# Sequence Edits at the Interface of a Nanobody and CysO-Cysteine Peptidase

The target is a CysO-cysteine peptidase from Planctomycetota, possibly a single domain of the full protein. Its site is a helical face bearing both hydrophobic and charged side chains, bordered by a loop with aromatic residues. The binder is a nanobody (VHH).

Target sequence: MLCIDKDKLSEIEKEARQSYPVECCGLLLGTNTSEKKVIEVRSIRNTNTERSHDRYEIEGREFIKADKEAARKGLQIIGIYHSHPDHPAIPSDFDTEHAWCGYSYLIAAVENGIKIEIRSWVFDDEKKVFQEEEINES

Starting nanobody sequence: DVQLVESGGGLVQPGGSLRLSCVASGFTFSSYVMGWVRQAPGKGLEWVSEIARRGITDYADSVKGRFAISRDNAKNTLYLQMNRLKPEDTAVYYCARGEYDDDSYKYAGQGTQVTVSS

Computed backbone of the complex, before any changes:
């Protein structure tokens, strides 16, 4: 279960609409004690220039920079978000091949730049597939 | 007292492999980004690789695809697997703890010498 405040979710929705038809991406920073709780949303520039409408890339250096900053705040990276312009909020084969165990993958589908559907997923190492994760909006 | 003890260096022919280890003590190892830096003869320090607390990695272009950083948080140990070694990889290799506030590298030992020569 991923706990996220309404204002943090709205930040992601706004970015997904503004980036349409290009995929946006970023990191979910927070705590993971009894449940995952998003404290901060950090947008990252999508560096996949060749397939930016159906793929995203976050450089390892950007991830590690964010991890150091999270550590200073007493937070950790608990997930990754990205948008799917005109595609369902379901992980692609590309997402599955590059999945990290235990990270939430929050996907914002943006239909025609307007209609938003958001779903969250976690990779199941045993079955080698994503399992849908409940979002608890507050 | 933070201590970082590197080992696993040696003399190897071009194309060979080495595995470096770094045993950490005096701090909570799992709470820090860790990395490797190296110093070739007559040159300054060069960043080689870093690994996030939860295992995401990054590499200098010169070693990408040949070197693999890893960590075992249960053993407080950082590793660098070095494959397809080249003469330009010859250097003293230092284990480093990620420090954001002063941008300096922390290392507690003398490093471990890697020499790639035919």
């Amino acid at each position: 279960m991923l706990c996220i405040d309404k204002d943090k979710l709205s930040e992601i929705e706004k970015e997904a609409r503004q980036s349409y038809p290009v995929e946006c991406c970023g990191l979910l920073l927070g705590t993971n004690t009894s449940e995952k709780k998003v404290i901060e949303v950090r947008s990252i520039r999508n560096t996949n220039t060749e397939r930016s409408h159906d793929r995203y890339e976050i450089e390892g250096r950007e991830f590690i920079k964010a991890d150091k900053e999270a550590a200073r705040k007493g937070l950790q990276i608990i997930g990754i978000y990205h948008s799917h312009p005109d595609h369902p909020a379901i992980p692609s084969d590309f997402d599955t091949e590059h999945a990290w165990c235990g990270y939430s993958y929050l996907i914002a589908a943006v239909e025609n730049g307007i209609k938003i559907e958001i779903r969250s997923w976690v990779f199941d190492d045993e079955k080698k597939v994503f399992q849908e994760e409940e979002i608890n909006e507050s | 007292d933070v201590q970082l003890v590197e080992s696993g260096g040696g003399l190897v022919q071009p194309g060979g492999s080495l595995r470096l280890s770094c045993v950490a003590s005096g701090f909570t190892f799992s709470s820090y980004v860790m990395g490797w830096v190296r110093q070739a003869p007559g040159k300054g320090l060069e960043w080689v690789s870093e690994i996030a607390r939860r295992g995401i990695t990054d590499y200098a272009d010169s070693v990408k695809g040949r070197f693999a950083i890893s960590r075992d948080n249960a053993k407080n140990t950082l590793y660098l697997q070095m494959n397809r070694l080249k003469p330009e990889d010859t250097a003293v290799y230092y284990c480093a703890r990620g420090e954001y506030d002063d941008d300096s590298y922390k290392y507690a030992g003398q490093g471990t010498q890697v020499t790639v020569s035919s």

Numbering is sequential along each chain and follows no antibody scheme. The starting nanobody lies across the target's helical residues from G60 to R72 and reaches its loop residues W100 and Y103. All structures, and the consequences of every edit, are computed predictions rather than measurements. Each candidate is made by editing the running best, initially the starting nanobody, and is compared with it.

## 1. G98L

Binder G98, which only grazes target K68, becomes leucine. The candidate is a much poorer predicted binder and is set aside. It has no reliable modelled pose, but leucine may be too bulky or too nonpolar to sit beside the lysine.

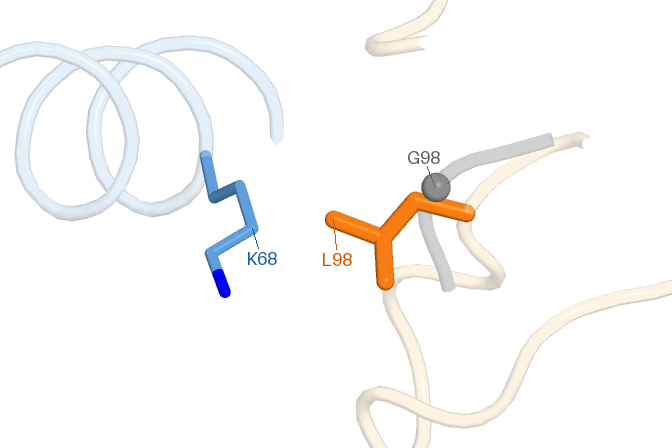
G98L beside target K68, with the old side chain in gray, the new one in orange and the target in blue. In every panel, a dashed line is a polar contact in that particular model; the text goes by what most predictions agree on, which may be fewer bonds.

## 2. S31Y

Tyrosine replaces binder S31, which has marginal contact with target A71. The edit is predicted to weaken binding and is dropped. The complex cannot be modelled with confidence, and the serine's faint contact does not explain the loss.

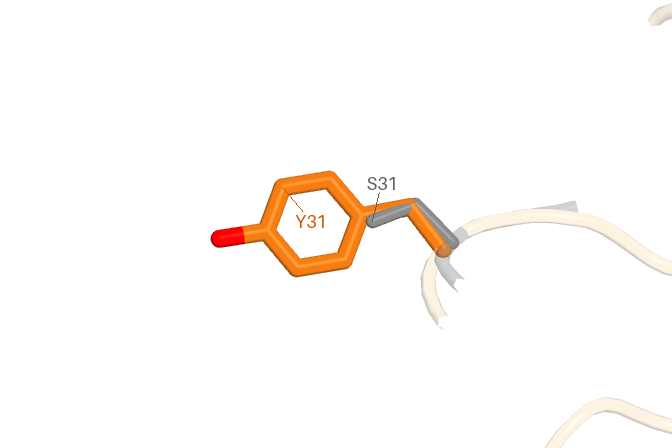
S31Y, with no target residue near enough to be drawn.

## 3. V33G+R53N

Binder V33 rests against target I64, D67 and K68. Binder R53 forms a salt bridge with target D67, hydrogen-bonds to the backbone of D67 and L75, and touches A71. Changing them to glycine and asparagine is predicted to be severely damaging, and neither edit is kept. No dependable pose emerges. The smaller residues probably give up both packing and charge pairing, although their separate costs are unknown.

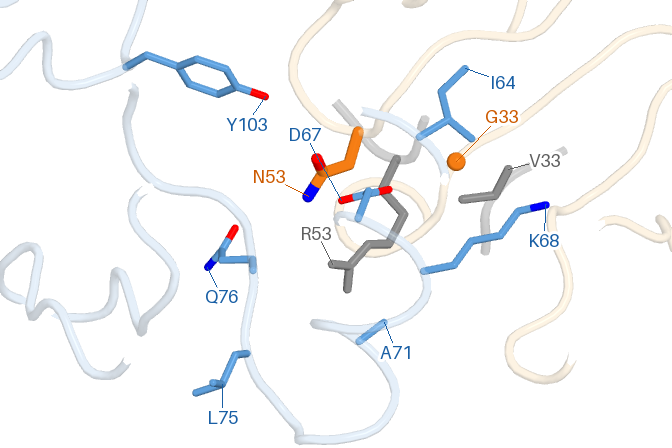
V33G+R53N among target residues including I64, D67, K68, A71 and L75.

## 4. R54P

Proline replaces binder R54, which hydrogen-bonds to the backbone of target I77 and lies against target Y103. This is a far poorer predicted binder, so the starting design stands. Its placement is uncertain. Proline cannot donate a hydrogen bond, and the starting interface may depend on the one to I77.

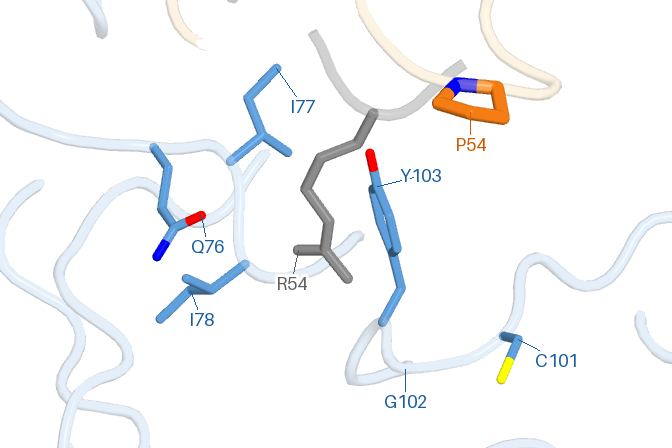
R54P laid onto the earlier design's pose, near target Q76, I77, C101 and Y103.

## 5. V33I

Binder V33, seated against target I64, D67 and K68, grows by one carbon to isoleucine. The edit is predicted to weaken binding greatly and is discarded. Without a trustworthy pose the reason is conjectural, but the space against the helix may fit valine too closely to admit more.

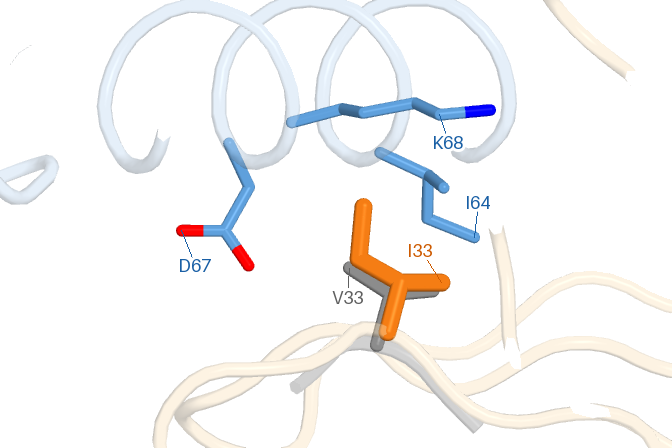
V33I with target I64, D67 and K68.

## 6. I56F+S104Y

Binder I56 contacts target F63 and W100, while binder S104 has no consistent partner. Making both aromatic gives a poorer predicted binder, which is not retained. Its contacts are unresolved. Phenylalanine might fit badly among the target's rings, but the tyrosine could also be responsible.

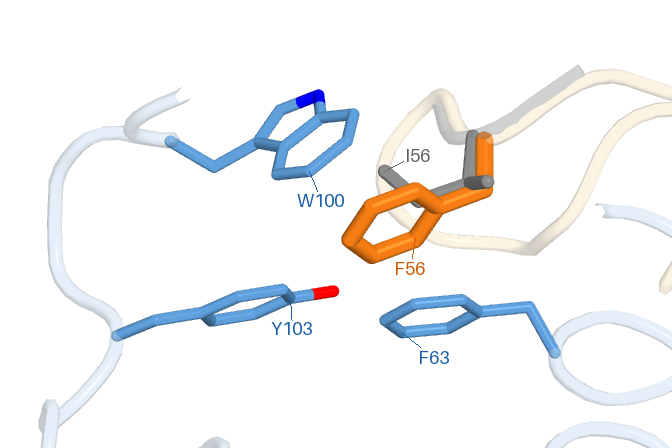
I56F with target F63, W100 and Y103.

## 7. G55L

Leucine replaces binder G55, which makes no persistent target contact. The edit is predicted to be damaging, and glycine stays. No reliable pose shows why, though a branched, purely nonpolar side chain may sit poorly beside the backbone of the target's loop.

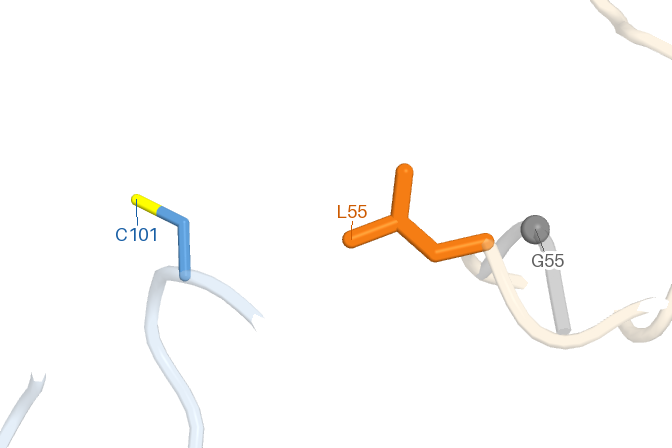
G55L near target C101.

## 8. R54N+Y100R

Binder R54, which reaches the target's I77 backbone and Y103, becomes asparagine, and binder Y100, which leans on target R72, becomes arginine. The pair is predicted to weaken binding and is dropped. The pose is uncertain. Asparagine may be too short to keep the hydrogen bond, or the new arginine may be repelled by target R72.

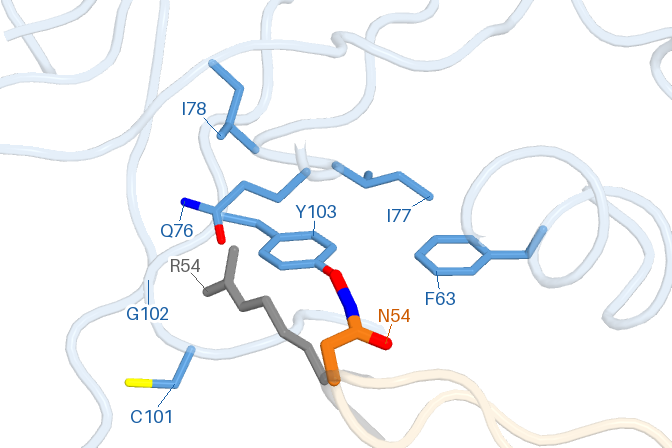
R54N amid target residues including F63, I77, C101 and Y103.

## 9. G55H

Binder G55, without a regular partner on the target, becomes histidine. The edit is predicted to be tolerated, with no clear gain, and the running best is unchanged. The histidine meets target W100 and Y103 and hydrogen-bonds to the backbone of C101, while binder V33 loses contact with target D67. These changes may offset each other. The hydrogen bond, which a leucine side chain cannot make, may explain why histidine fares better than leucine here.

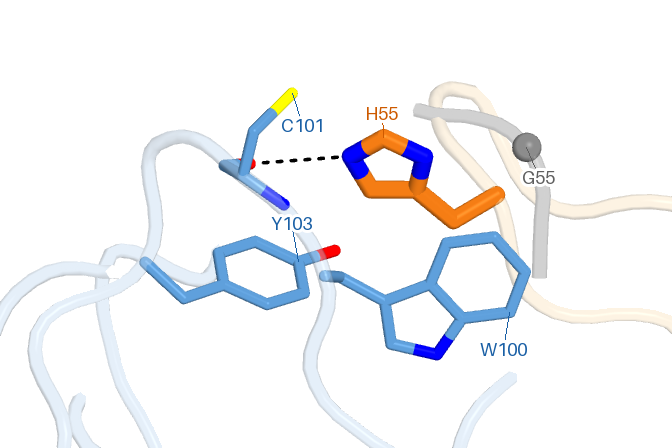
G55H with target W100, C101 and Y103.

## 10. E50M

Methionine replaces binder E50, which lies against target I64 and forms a salt bridge with target K68. The result is a poorer predicted binder, so glutamate remains. New contacts cannot be assigned. Methionine could plausibly still cover the isoleucine, which points to the lost negative charge as the cause.

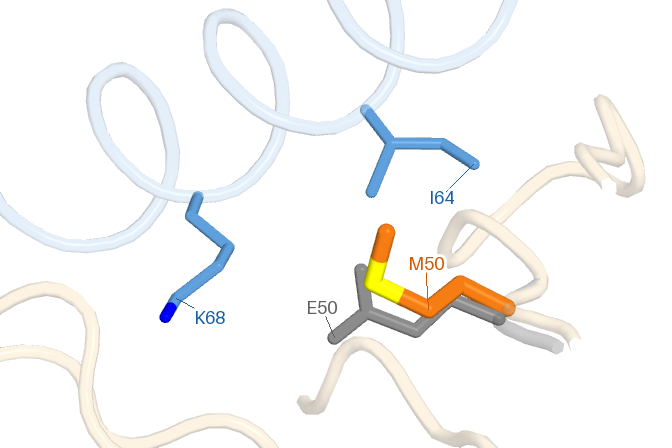
E50M with target I64 and K68.

## 11. I56H+K106E

Binder I56, against target F63 and W100, becomes histidine, and binder K106, with no stable target contact, becomes glutamate. The candidate is a far better predicted binder and becomes the running best, carrying both edits forward.

Binder H56 keeps the isoleucine's partners and adds packing and a hydrogen bond with target Y103, while binder E106 has no lasting contact. Binder R54 trades its hydrogen bond to the target's I77 backbone for one to the C101 backbone, and binder V33 and A52 lose contact with target I64 and F63, respectively. A compact polar ring plausibly suits an aromatic patch that offers a hydroxyl group, but neither edit is tested alone, so the gain belongs to the pair.

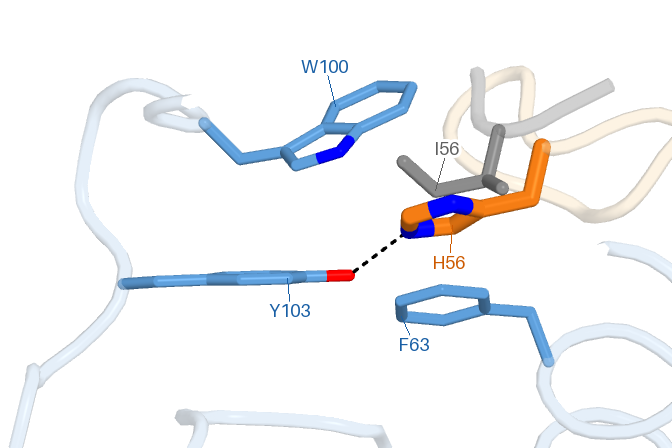
I56H with target F63, W100 and Y103.

## 12. D58T

Threonine replaces binder D58, which sits against target G60 and R61. The edit is predicted to be highly damaging and is not adopted. No credible pose is obtained. Aspartate may complement the arginine's positive charge even without a salt bridge in the running best, or the branched threonine may crowd the helix.

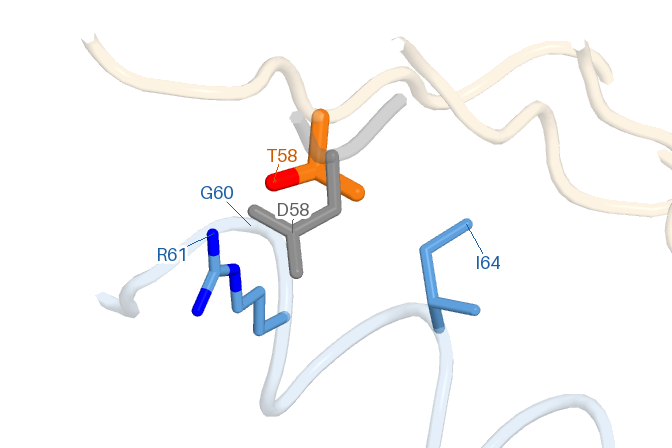
D58T with target G60, R61 and I64.

## 13. T57N+D103L

Binder T57 brushes target G60 and I64, and binder D103 only just reaches target K68. Their replacement by asparagine and leucine is predicted to leave binding about the same, and neither is carried forward. The asparagine keeps the same faint contacts and the leucine has no steady partner, suggesting that neither position bears much load in this design.

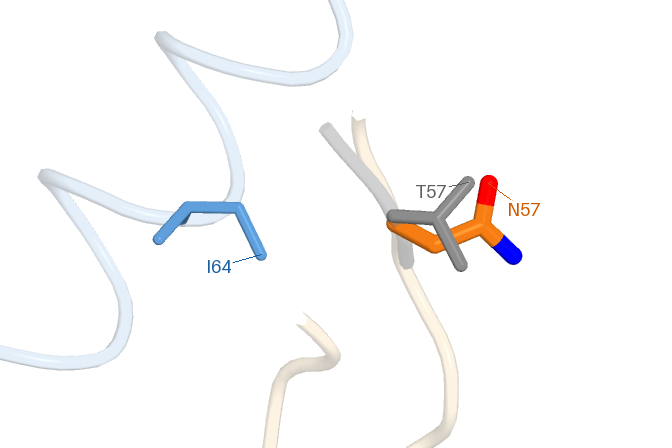
T57N near target I64.

## 14. H56Y

Tyrosine replaces binder H56, which contacts target F63, W100 and Y103 and hydrogen-bonds to the last. This is a much poorer predicted binder, and histidine is retained. The pose is unresolved, but the larger ring probably overfills the space or misplaces its polar group. A size limit would also fit the result for phenylalanine in candidate 6.

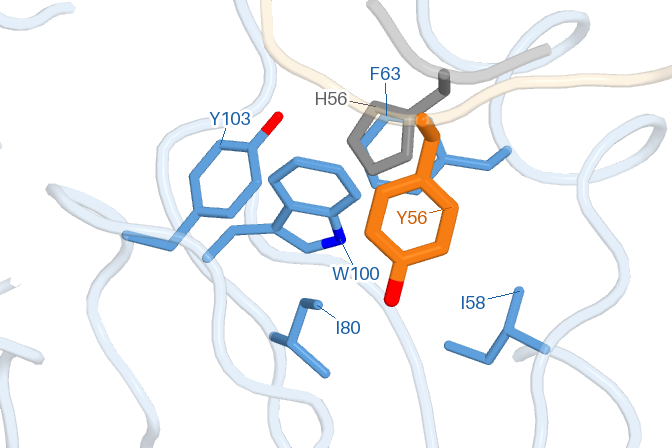
H56Y with target I58, F63, I80, W100 and Y103.

## 15. R54P

Binder R54, now hydrogen-bonded to the backbone of target C101 and resting on target Y103, becomes proline. The edit is predicted to strengthen binding and joins the running best. The proline only skims target D67, W100 and Y103, so its contacts do not explain the gain.

The same edit is predicted to be very damaging in candidate 4, before I56H+K106E. With binder H56 now holding target Y103, the arginine may be dispensable, allowing proline's restricted backbone to steady the binding loop.

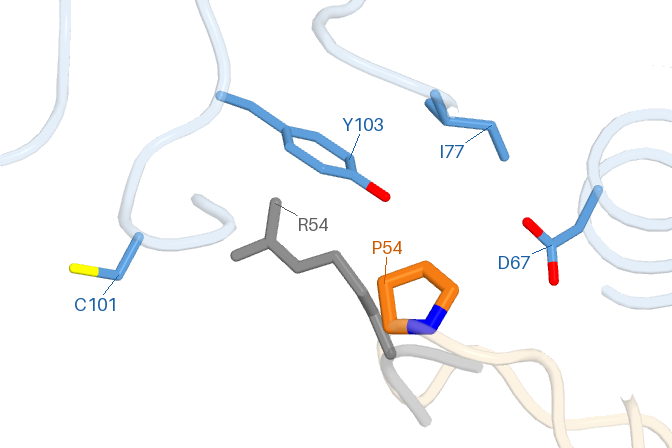
R54P with target D67, I77, C101 and Y103.

## 16. G98T

Threonine replaces binder G98, which has no sustained target contact in the running best. The edit is predicted to be advantageous and is kept. The threonine settles against target K68, and its small polar side chain may fill a gap that leucine cannot fit. Leucine is tested only in the starting design, however, so the surrounding edits may also matter.

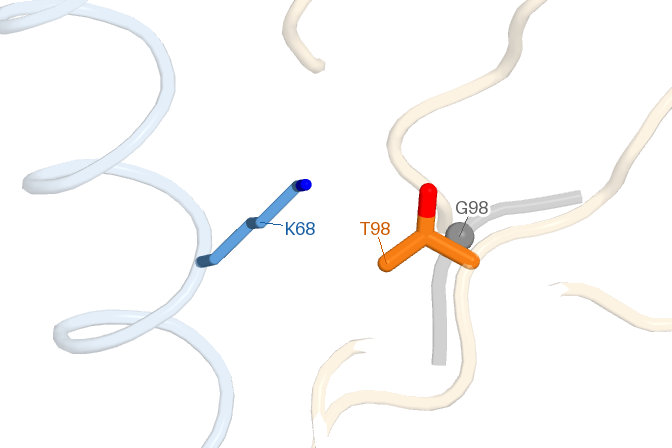
G98T beside target K68.

## 17. S104T

Binder S104, which has no consistent contact with the target, becomes threonine. Predicted binding is essentially unchanged, and serine stays. The threonine likewise finds no steady partner, as might be expected of a conservative edit outside the interface.

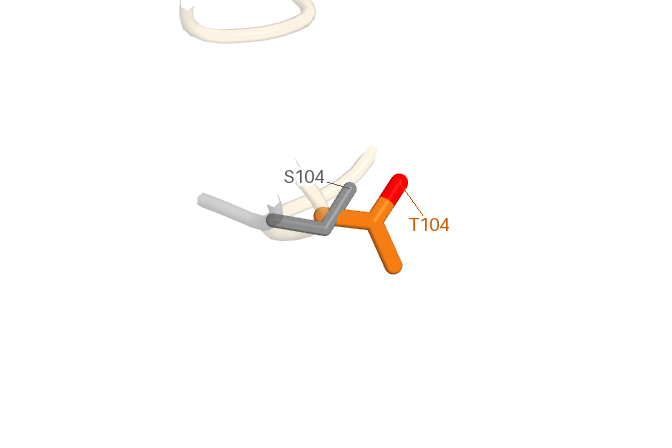
S104T, with no target residue close enough to be shown.

## The final design and what the target favors

The best design overall is candidate 16, which carries R54P+I56H+G98T+K106E. It is a far better predicted binder than the starting nanobody, and its interface is modelled with confidence.

Final nanobody sequence: DVQLVESGGGLVQPGGSLRLSCVASGFTFSSYVMGWVRQAPGKGLEWVSEIARPGHTDYADSVKGRFAISRDNAKNTLYLQMNRLKPEDTAVYYCARTEYDDDSYEYAGQGTQVTVSS

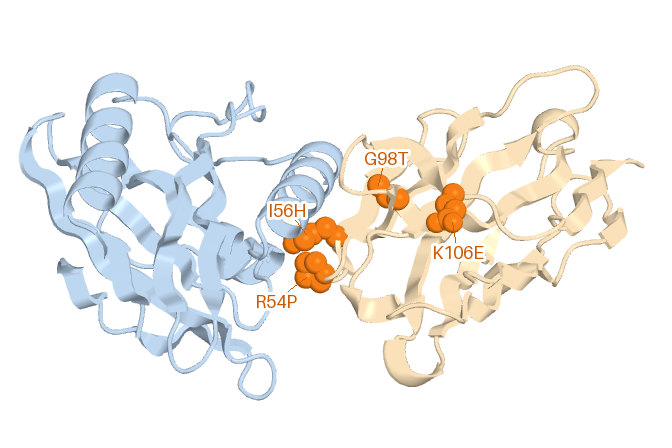
The whole final complex, with the target in pale blue, the binder in pale orange and the side chains that differ from the start as orange spheres.

Along the target's helix, the predictions favor complementary charge and close fit. Binder E50 pairs with target K68 and covers I64, and binder D58 lies against target G60 and R61; both appear to need their acidic side chains. Binder R53 pairs with target D67, although it is never edited alone. Target K68 is also met by two modest side chains, the binder's V33 and T98. Further along, binder Y100 contacts target A71 and R72, and binder D103 forms a salt bridge with R72 whose value is untested in the final design.

At the target's aromatic patch of F63, W100 and Y103, the predictions favor a compact, hydrogen-bonding histidine at binder position 56, introduced together with K106E. Proline at binder position 54 is favored only once that pair is present, so an edit rejected in one context can merit another test after its neighbours change.

The predictions disfavor neutralizing binder E50 or D58 and shortening V33 and R53 together. They also disfavor several kinds of added bulk on the binder: isoleucine at 33, tyrosine at 31 or 56, and leucine at 55 or 98.